# Side-chain replacements in a minibinder against a ribonuclease P protein

The starting design was a 63-residue minibinder that laid its first helix across the sheet of its target and paired a short strand with the sheet's edge. The target was the ribonuclease P protein component of Rhodohalobacter sp. SW132. All complexes were modelled, and the binding outcomes were predicted from them rather than measured.

Target sequence: MPKADISLQLVTQEKARNRVRIHQNPDRTLPRSKILRGKLNFQRLFERSSVIKQSPLLCRYRIDSNIDSRSMFGFIAPKKVFRRAVDRNRTKRLLREAFRLNQHLLPESVRNNKIGFHAVFIATGNNLSFSDTEKRMISILNEISRRLTSGSTSESDNNPQKTD

Starting binder sequence: MKRFDFDPDDENFNLTPEQEEAMFEIAATLYGPKILAYFEKQGSRKAAYRALARETDVEFVEL

Predicted structure:
Amino acid sequence: MPKADISLQLVTQEKARNRVRIHQNPDRTLPRSKILRGKLNFQRLFERSSVIKQSPLLCRYRIDSNIDSRSMFGFIAPKKVFRRAVDRNRTKRLLREAFRLNQHLLPESVRNNKIGFHAVFIATGNNLSFSDTEKRMISILNEISRRLTSGSTSESDNNPQKTD
Amino acid sequence: MKRFDFDPDDENFNLTPEQEEAMFEIAATLYGPKILAYFEKQGSRKAAYRALARETDVEFVEL
Repeated sequence: MPKADISLQLVTQEKARNRVRIHQNPDRTLPRSKILRGKLNFQRLFERSSVIKQSPLLCRYRIDSNIDSRSMFGFIAPKKVFRRAVDRNRTKRLLREAFRLNQHLLPESVRNNKIGFHAVFIATGNNLSFSDTEKRMISILNEISRRLTSGSTSESDNNPQKTD
Repeated sequence: MKRFDFDPDDENFNLTPEQEEAMFEIAATLYGPKILAYFEKQGSRKAAYRALARETDVEFVEL
């Protein structure tokens, strides 16, 4: 196969029907097309991911409506940010507790496993208090809820609520 | 909310489909455009996810 891009690969597939001249070099290196397909699959998954940043928290999630699956939530304190295990464990606990206390903010479709909602919450900065963690978690969960119930790409809502 | 016992050093280490989907989001966050190279370095998707679980000590919960 040509070494260039997917367009050249498609042209090569077109040549297969003109086999007389091209067929004499059927490239037994079709493993390269599998490698390209693998890259395209990762790109598609990556592009379907949604990101919500509330520094120093980040949430990345993806919805999988093609699977009858449960929602799943992960809590992460990356080793690049938190070199000591005690700091990672504390940070994960802060994330988990902030999520636990505020999980009611998620839409019923997520809470009732009507959709496969798969998310990770990542702390990207040190020295979090629980209060700061919870405020950011609430903002993230409200934004998830807004995006999922509106069905549209939502603008970030960074306007603090001043009145009830 | 249910937490999962989860040990990447277990010889029977296995992920539920939902955990695999969440592990991809971890990989995407940590490696971004380098995600494919990371999976190739590890040799398989399962090996990559085991390595990621070790790197992050990720904790999963289900509602």

Binder helix 1 covered target Met72, His118 and Val120 and formed salt bridges with Arg62, while helix 2 leaned on target Phe42. The binder's strand made backbone hydrogen bonds with target Phe73 and Phe75. Each step modified the working design, the best binder up to that point.

## Step 1. E18R, A22S, E25Y, V61E

Binder Glu18 hydrogen-bonded to the target's Arg70 backbone, Ala22 grazed Met72, Glu25 paired with Arg62, and Val61 rested on Phe73 and Phe75. The model suggested that the replacements left affinity far lower. No reliable pose emerged; placing a charge against the two phenylalanines may have contributed.

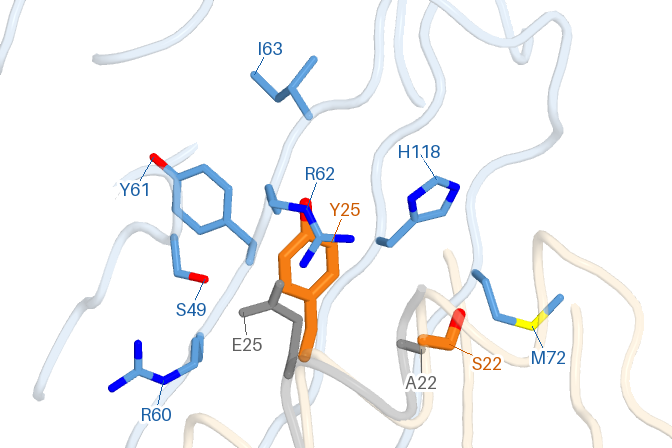
E25Y and A22S, laid onto the earlier pose near target Arg62 and Met72, with old side chains gray, new ones orange and target residues blue. Throughout, dashed lines are the polar contacts of just the one model drawn; some don't hold up in repeat predictions, and the text doesn't count them.

## Step 2. E18D, Q19Y, E59A

Binder Glu18 and Gln19 touched target Met72, and Glu59 formed a salt bridge with target Arg96. Computationally, the variant bound much less favorably than the working design. It could not be placed with confidence, although alanine's inability to pair with arginine was a plausible cost.

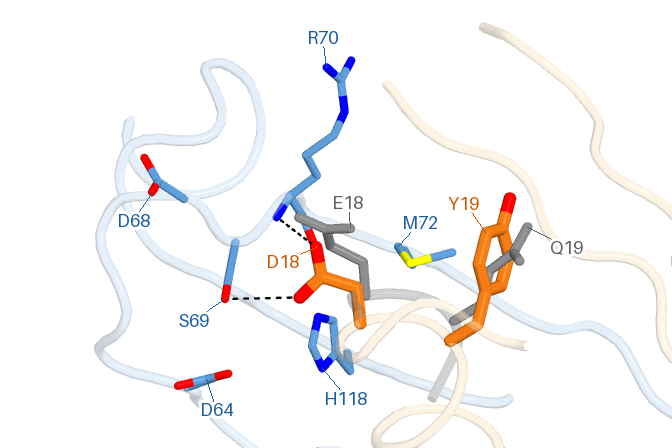
E18D and Q19Y near target Arg70, Met72 and His118.

## Step 3. E18F, L63K

Binder Glu18 bonded to the target's Arg70 backbone, and Leu63 nestled among target Phe73, Phe99, Gln103 and Arg111. With these replacements, predicted binding appeared greatly diminished. In a shifted pose, Phe18 lacked the hydrogen bond, and Lys63 left Phe99 and Gln103 while gaining a backbone bond to target Ser71. Either loss could have mattered.

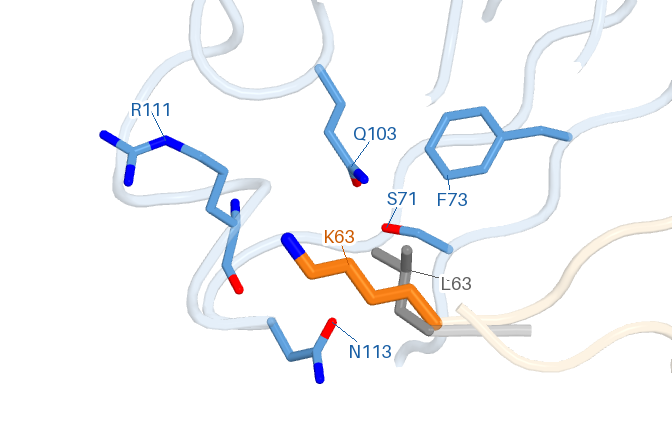
L63K near target Ser71, Phe73 and Arg111, with the old binder laid onto the new pose.

## Step 4. M1R, F24L, I26F, A28W

Binder Met1 lay against target Phe99, Phe24 and Ala28 against target Phe46, and Ile26 against target Ile76 and Val120. The variant was predicted to underperform the working design by a wide margin. Arg1 and Leu24 held no stable contacts, Phe26 moved toward target Met72, and Trp28 met target Arg62. The added bulk probably displaced helix 1.

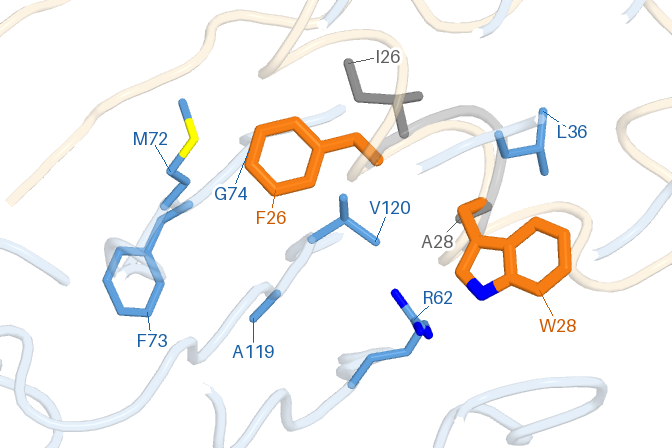
I26F and A28W near target Arg62, Met72 and Val120, with the old binder laid onto the new pose.

## Step 5. Q19E, E25L, V61T

Binder Gln19 touched target Met72, Glu25 bonded to target Ser49 and Arg62, and Val61 covered target Phe73 and Phe75. The set amounted to a large loss for predicted binding. The pose moved, Leu25 traded polar bonds for packing, Glu19 only brushed Met72, and Thr61 kept its backbone bond but stopped packing against Phe73. No single cause could be separated.

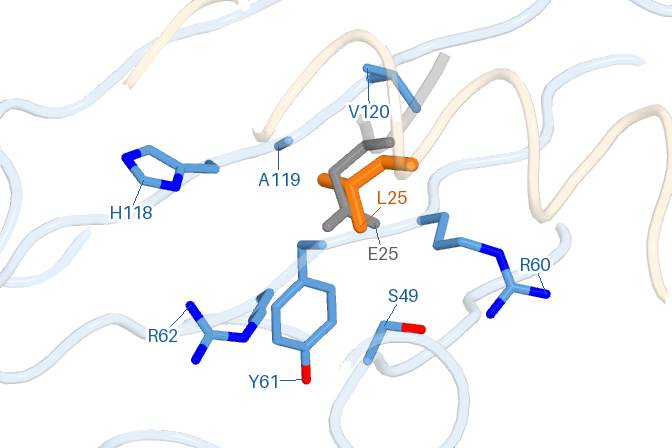
E25L among target Arg60, Tyr61, His118 and Val120.

## Step 6. A28Q, E40D

Binder Ala28 sat against target Phe46 and Arg60, whereas Glu40 had no consistent partner. The model put affinity far below its previous level. Gln28 retained only Phe46, and binder Glu25 lost target Val120, but these modest changes did not explain so large a drop.

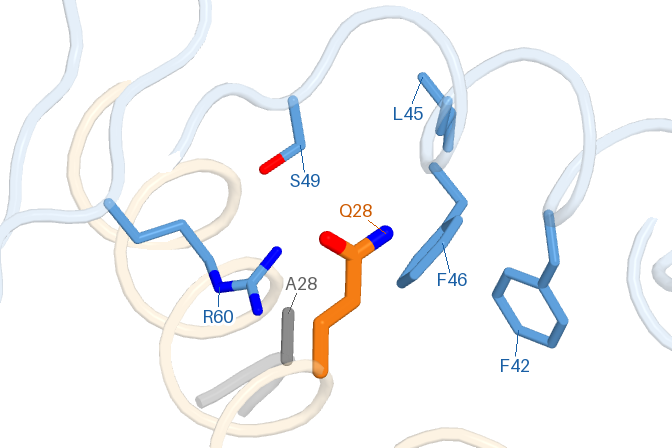
A28Q beside target Phe46 and Arg60.

## Step 7. E25Q, A28V, L30I

Binder Glu25 paired with target Arg62, Ala28 touched target Phe46 and Arg60, and Leu30 made no lasting contact. In the calculations, the variant compared very unfavorably with the working design. Gln25 bonded to target His118, Val28 skimmed Phe46, and Ile30 reached target Ile76 and Val120. Helix 1 seemed to have slid, pulling binder Glu18 off target Arg70.

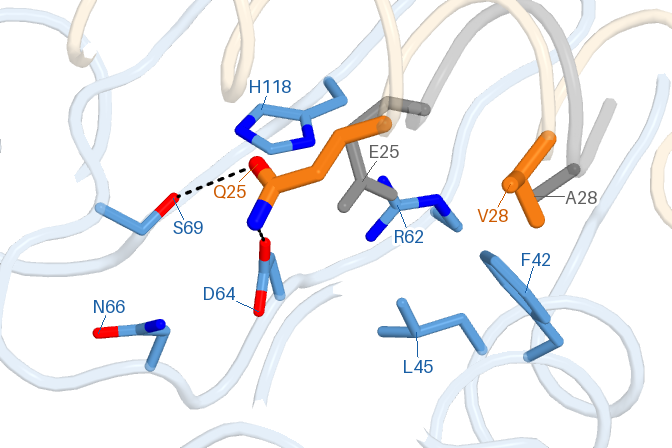
E25Q and A28V near target Arg62 and His118, with the old binder laid onto the new pose.

## Step 8. E21D, A22L, E25L, I35A

Binder Glu21 and Glu25 both paired with target Arg62, Ala22 scarcely reached the sheet, and Ile35 touched target Phe42. With these replacements, predicted binding appeared enhanced, and the variant became the working design.

Leu22 filled the space over target Met72, Phe73, His118, Ala119 and Val120, and Leu25 lay along target Arg60, Tyr61 and Arg62. Asp21 kept the salt bridge and added a hydrogen bond to His118, while Ala35 still met Phe42. Better hydrophobic coverage of the sheet was the likely benefit, although E25L had also been part of the losing set in step 5.

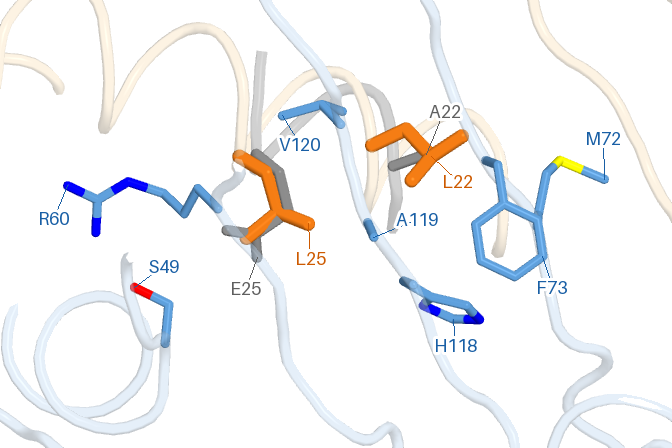
E25L and A22L against target Arg60, Met72, His118 and Val120.

## Step 9. D21E, F24L, Y49L, V58P

Binder Asp21 bonded to target Arg62 and His118, Phe24 contacted the target's Phe42 helix, Tyr49 grazed target Leu36, and Val58 touched target Ile76. This binder was predicted to fall far short of the working design. Its placement was unresolved; proline may have distorted the backbone leading into the binder's strand.

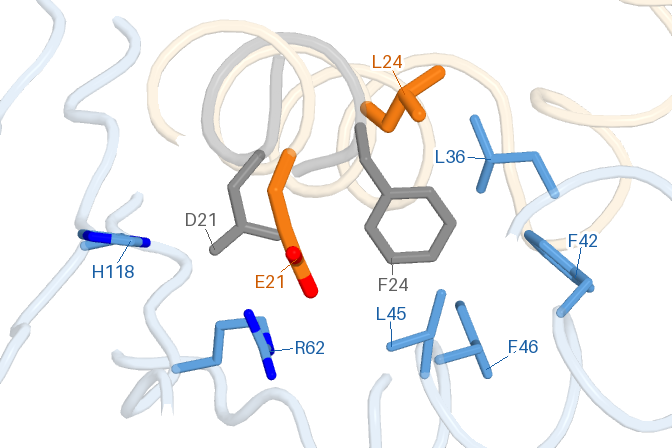
D21E and F24L, laid onto the earlier pose near target Phe42, Arg62 and His118.

## Step 10. L22Q, L36I, D57K, V58I

Binder Leu22 and Val58 rested on the sheet, Leu36 touched target Lys39 and Phe42, and Asp57 paired with target Arg88 and Lys92. The result was a heavy loss for computed binding. No dependable pose was found, but burying glutamine and putting lysine beside positive charges were both plausible penalties.

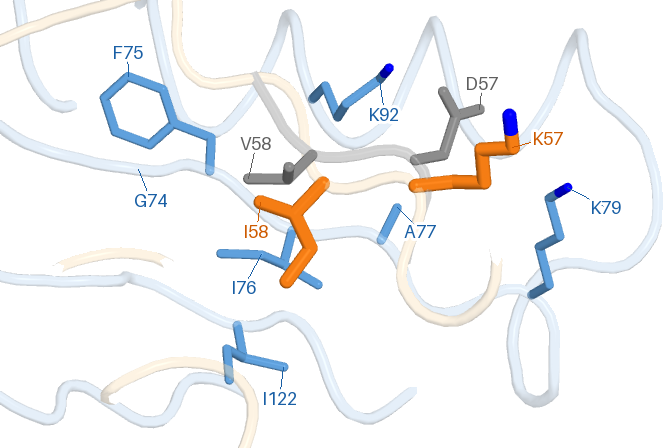
D57K and V58I, laid onto the earlier pose near target Ile76 and Lys92.

## Step 11. L36Y, E62Y

Binder Leu36 contacted target Lys39 and Phe42, and Glu62 formed a salt bridge with target Arg70. The model suggested that the tyrosines left affinity lower. Tyr36 additionally reached target Gly38 and Tyr62 target Met72, which perhaps did not repay the lost salt bridge.

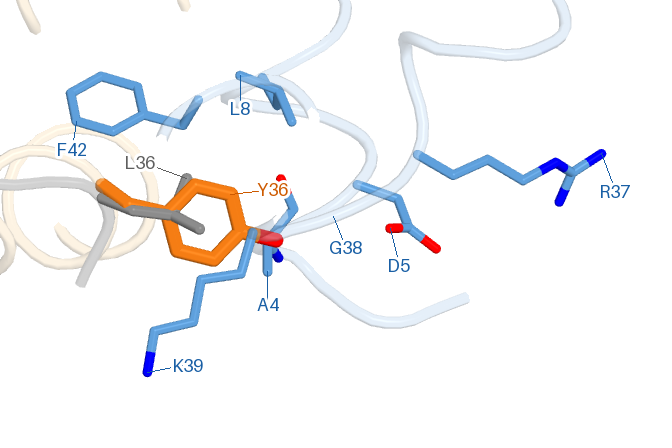
L36Y beside target Gly38, Lys39 and Phe42.

## Step 12. P17V, E18R, D21E, D57I

Binder Pro17 touched target Arg32, while Glu18, Asp21 and Asp57 bonded to target Arg70, Arg62 and Lys92, respectively. Computationally, the variant bound far less well than the working design. Val17 disengaged, Arg18 lost the backbone hydrogen bond, and Ile57 packed without salt bridges. The longer Glu21 also approached target Asp64, possibly adding repulsion.

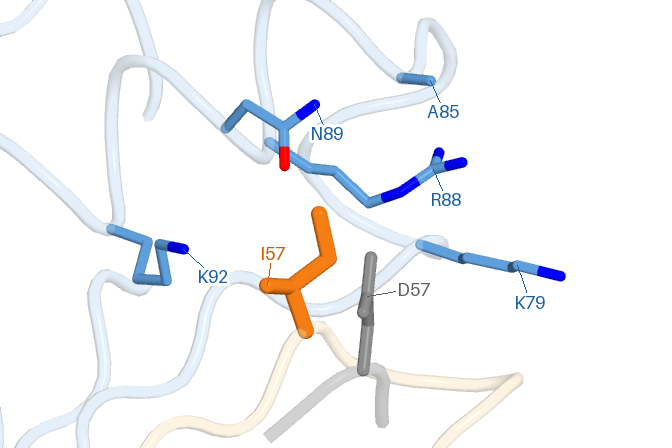
D57I beside target Arg88, Asn89 and Lys92.

## Step 13. K41R, R45E, D57G

Binder Lys41 had no regular partner, Arg45 bonded to the target's Arg32 backbone, and Asp57 paired with target Arg88 and Lys92. In the presence of these replacements, predicted binding appeared essentially unaffected, and they were not retained. Neither Arg41 nor Glu45 engaged the target, while Gly57 kept the backbone bond to Lys92. The lost bonds were apparently dispensable or offset by new packing elsewhere.

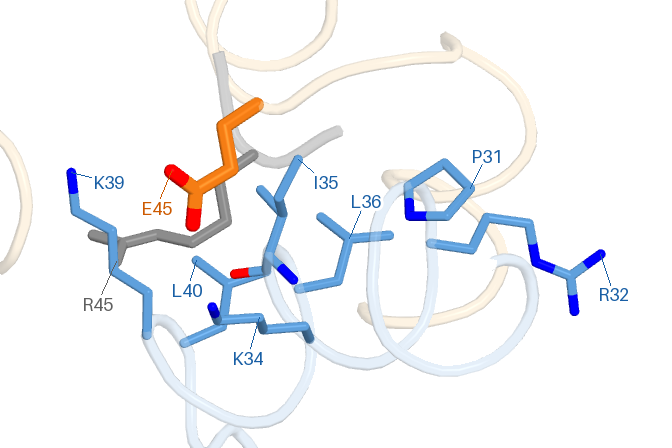
R45E near target Arg32 and Leu36.

## Step 14. P33Q, L63A

Binder Pro33 lightly touched target Phe46, and Leu63 sat among target Phe73, Phe99, Gln103 and Arg111. The variant underperformed the working design in predicted binding. The pose shifted and Gln33 settled against Phe46, but Ala63 retained only Phe73, suggesting that it was too small for the site.

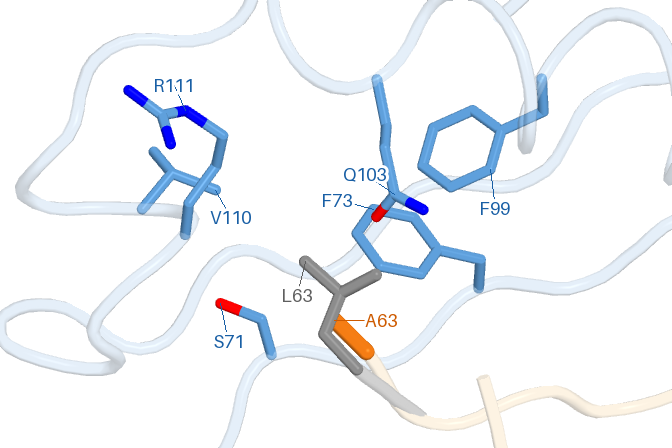
L63A near target Phe73, Phe99, Gln103 and Arg111.

## Step 15. E18Q, I26V, L36M, V61I

Binder Glu18 bonded to target Arg70, Ile26 covered target Ile76 and Val120, Leu36 touched target Phe42, and Val61 lay on the sheet's edge. Together the replacements were a loss for modelled binding. Met36 kept its partners and Ile61 added target Phe99, but Gln18 switched to the target's Asp68 backbone and Val26 lost Val120. Helix 1 may have been less well seated.

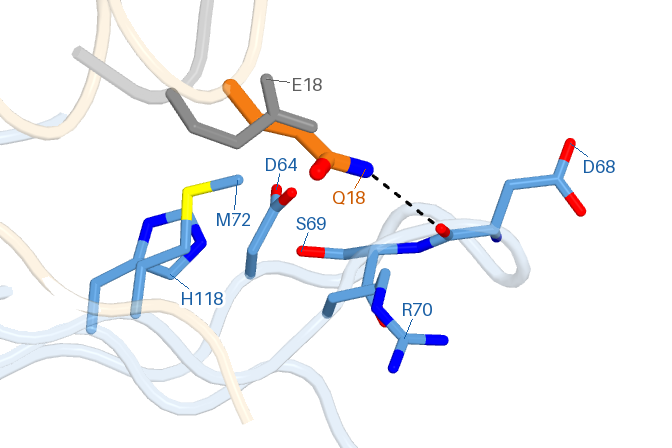
E18Q near target Asp68, Ser69 and Arg70.

## Step 16. F24L, D57G

Binder Phe24 contacted target Leu36, Phe42, Leu45 and Phe46, and Asp57 paired with target Arg88 and Lys92. The model suggested that the pair left affinity higher, and both were carried forward.

Leu24 kept only Phe42 and Leu45, and Gly57 only the backbone bond to Lys92. Binder Phe39 and Val58 regained target Phe42 and Gly74, respectively, so the smaller residues may have let their neighbors settle. Each replacement had appeared earlier in sets that brought no gain, and the contacts did not fully explain the difference.

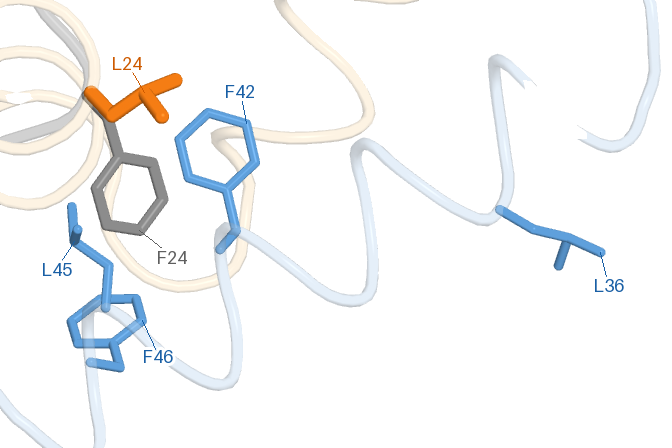
F24L near target Leu36, Phe42, Leu45 and Phe46.

## Step 17. Q19E, D21S, V61T, E62I

Binder Gln19 and Val61 touched target Met72 and Phe75, respectively, while Asp21 and Glu62 paired with target Arg62 and Arg70. Computationally, the variant bound less favorably than the working design. Ser21 still made hydrogen bonds, and Glu19 and Ile62 touched Met72, but both salt bridges and the packing at binder position 61 disappeared, probably to the design's cost.

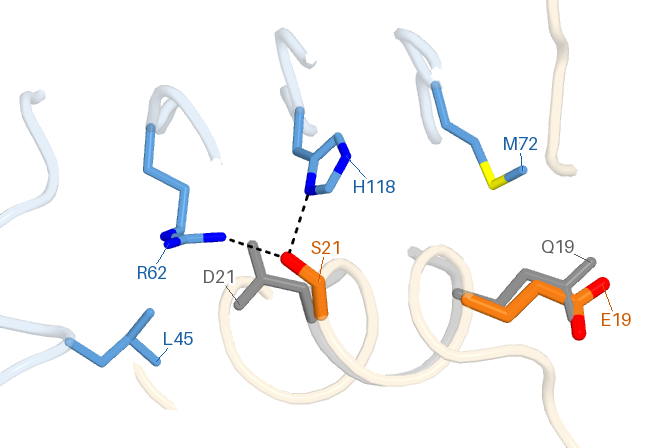
D21S and Q19E near target Arg62, Met72 and His118.

## Step 18. Q19E, A35D, E40L, S44Q

Binder Gln19 touched target Met72 and Ala35 target Phe42, while Glu40 and Ser44 grazed target Ile35 and Lys34. With these replacements, predicted binding appeared sharply diminished. Glu19 stayed on Met72 and Leu40 reached Phe42, but Asp35 and Gln44 had no stable partners. Aspartate was probably ill suited to that aromatic surface.

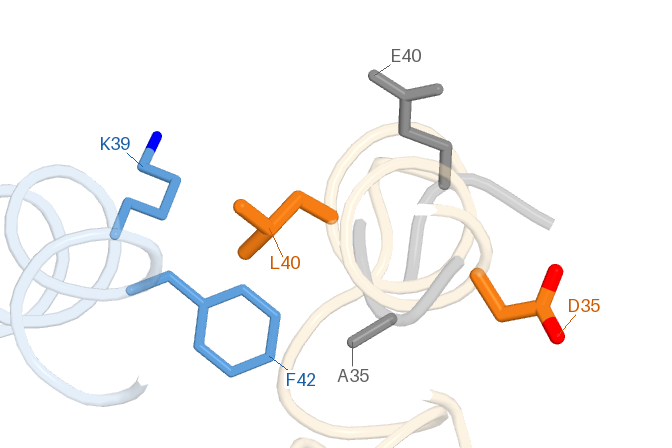
E40L and A35D near target Lys39 and Phe42, with the old binder laid onto the new pose.

## Step 19. F4V, A28K, R45E

Binder Phe4 brushed target Met72, Ala28 touched target Phe46, and Arg45 hardly reached target Arg37 and Asn41. This binder was predicted to outperform the working design and replaced it.

Val4 packed against Met72, while Glu45 lay against Arg37 and hydrogen-bonded to Asn41. Lys28 bonded to the backbone of target Leu45 and Glu47, at the end of a helix, where exposed carbonyls generally welcome a positive charge. These gains presumably outweighed its proximity to target Arg60, although none was tested alone.

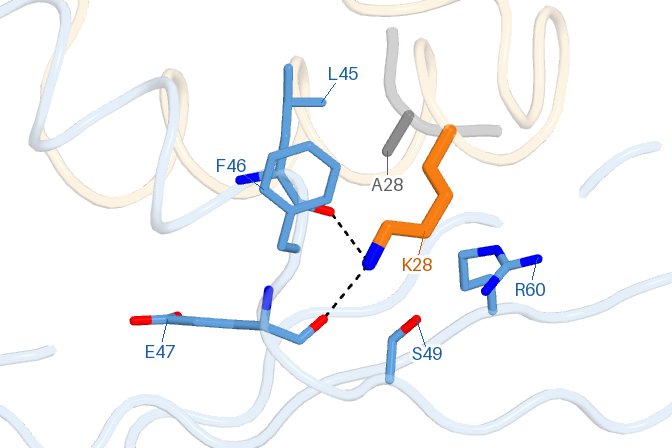
A28K near target Leu45, Glu47 and Arg60.

## The final design and what the predictions favor

The step 19 binder was the best overall, with far better predicted binding than the start. It carried F4V, E21D, A22L, F24L, E25L, A28K, I35A, R45E and D57G.

Final binder sequence: MKRVDFDPDDENFNLTPEQEDLMLLIAKTLYGPKALAYFEKQGSEKAAYRALARETGVEFVEL

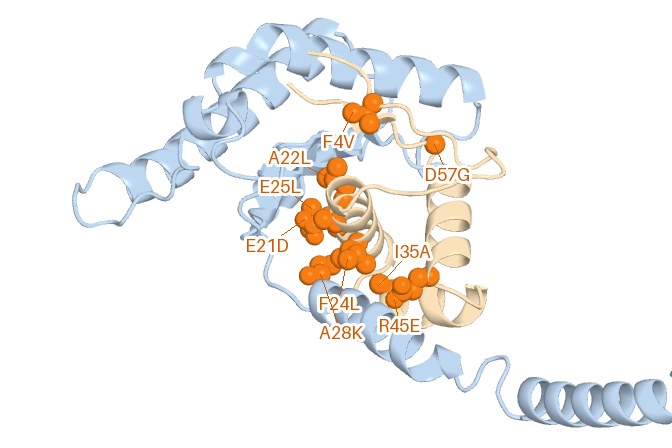
The final complex, with the target pale blue, the binder pale orange and side chains that differ from the start as orange spheres.

Because replacements came in groups, preferences at single positions remained inferences. The predictions favored an aliphatic face on binder helix 1, with Leu22, Leu25 and Ile26 covering the sheet around target Val120. They also favored a strand paired with target Phe73 and Phe75, supported by hydrophobic side chains at binder positions 61 and 63.

Around this core, the favored designs kept acidic residues at binder positions 21, 59 and 62, facing target Arg62, Arg96 and Arg70, and binder Glu18 on the Arg70 backbone. Binder Leu24, Lys28, Glu45 and Gly57 were favored in particular combinations.

The predictions disfavored sets that put polar or charged residues at binder positions 22, 35, 61 or 63, large aromatics at 26 and 28, or proline at 58, as well as those that trimmed Leu63 or replaced Glu18.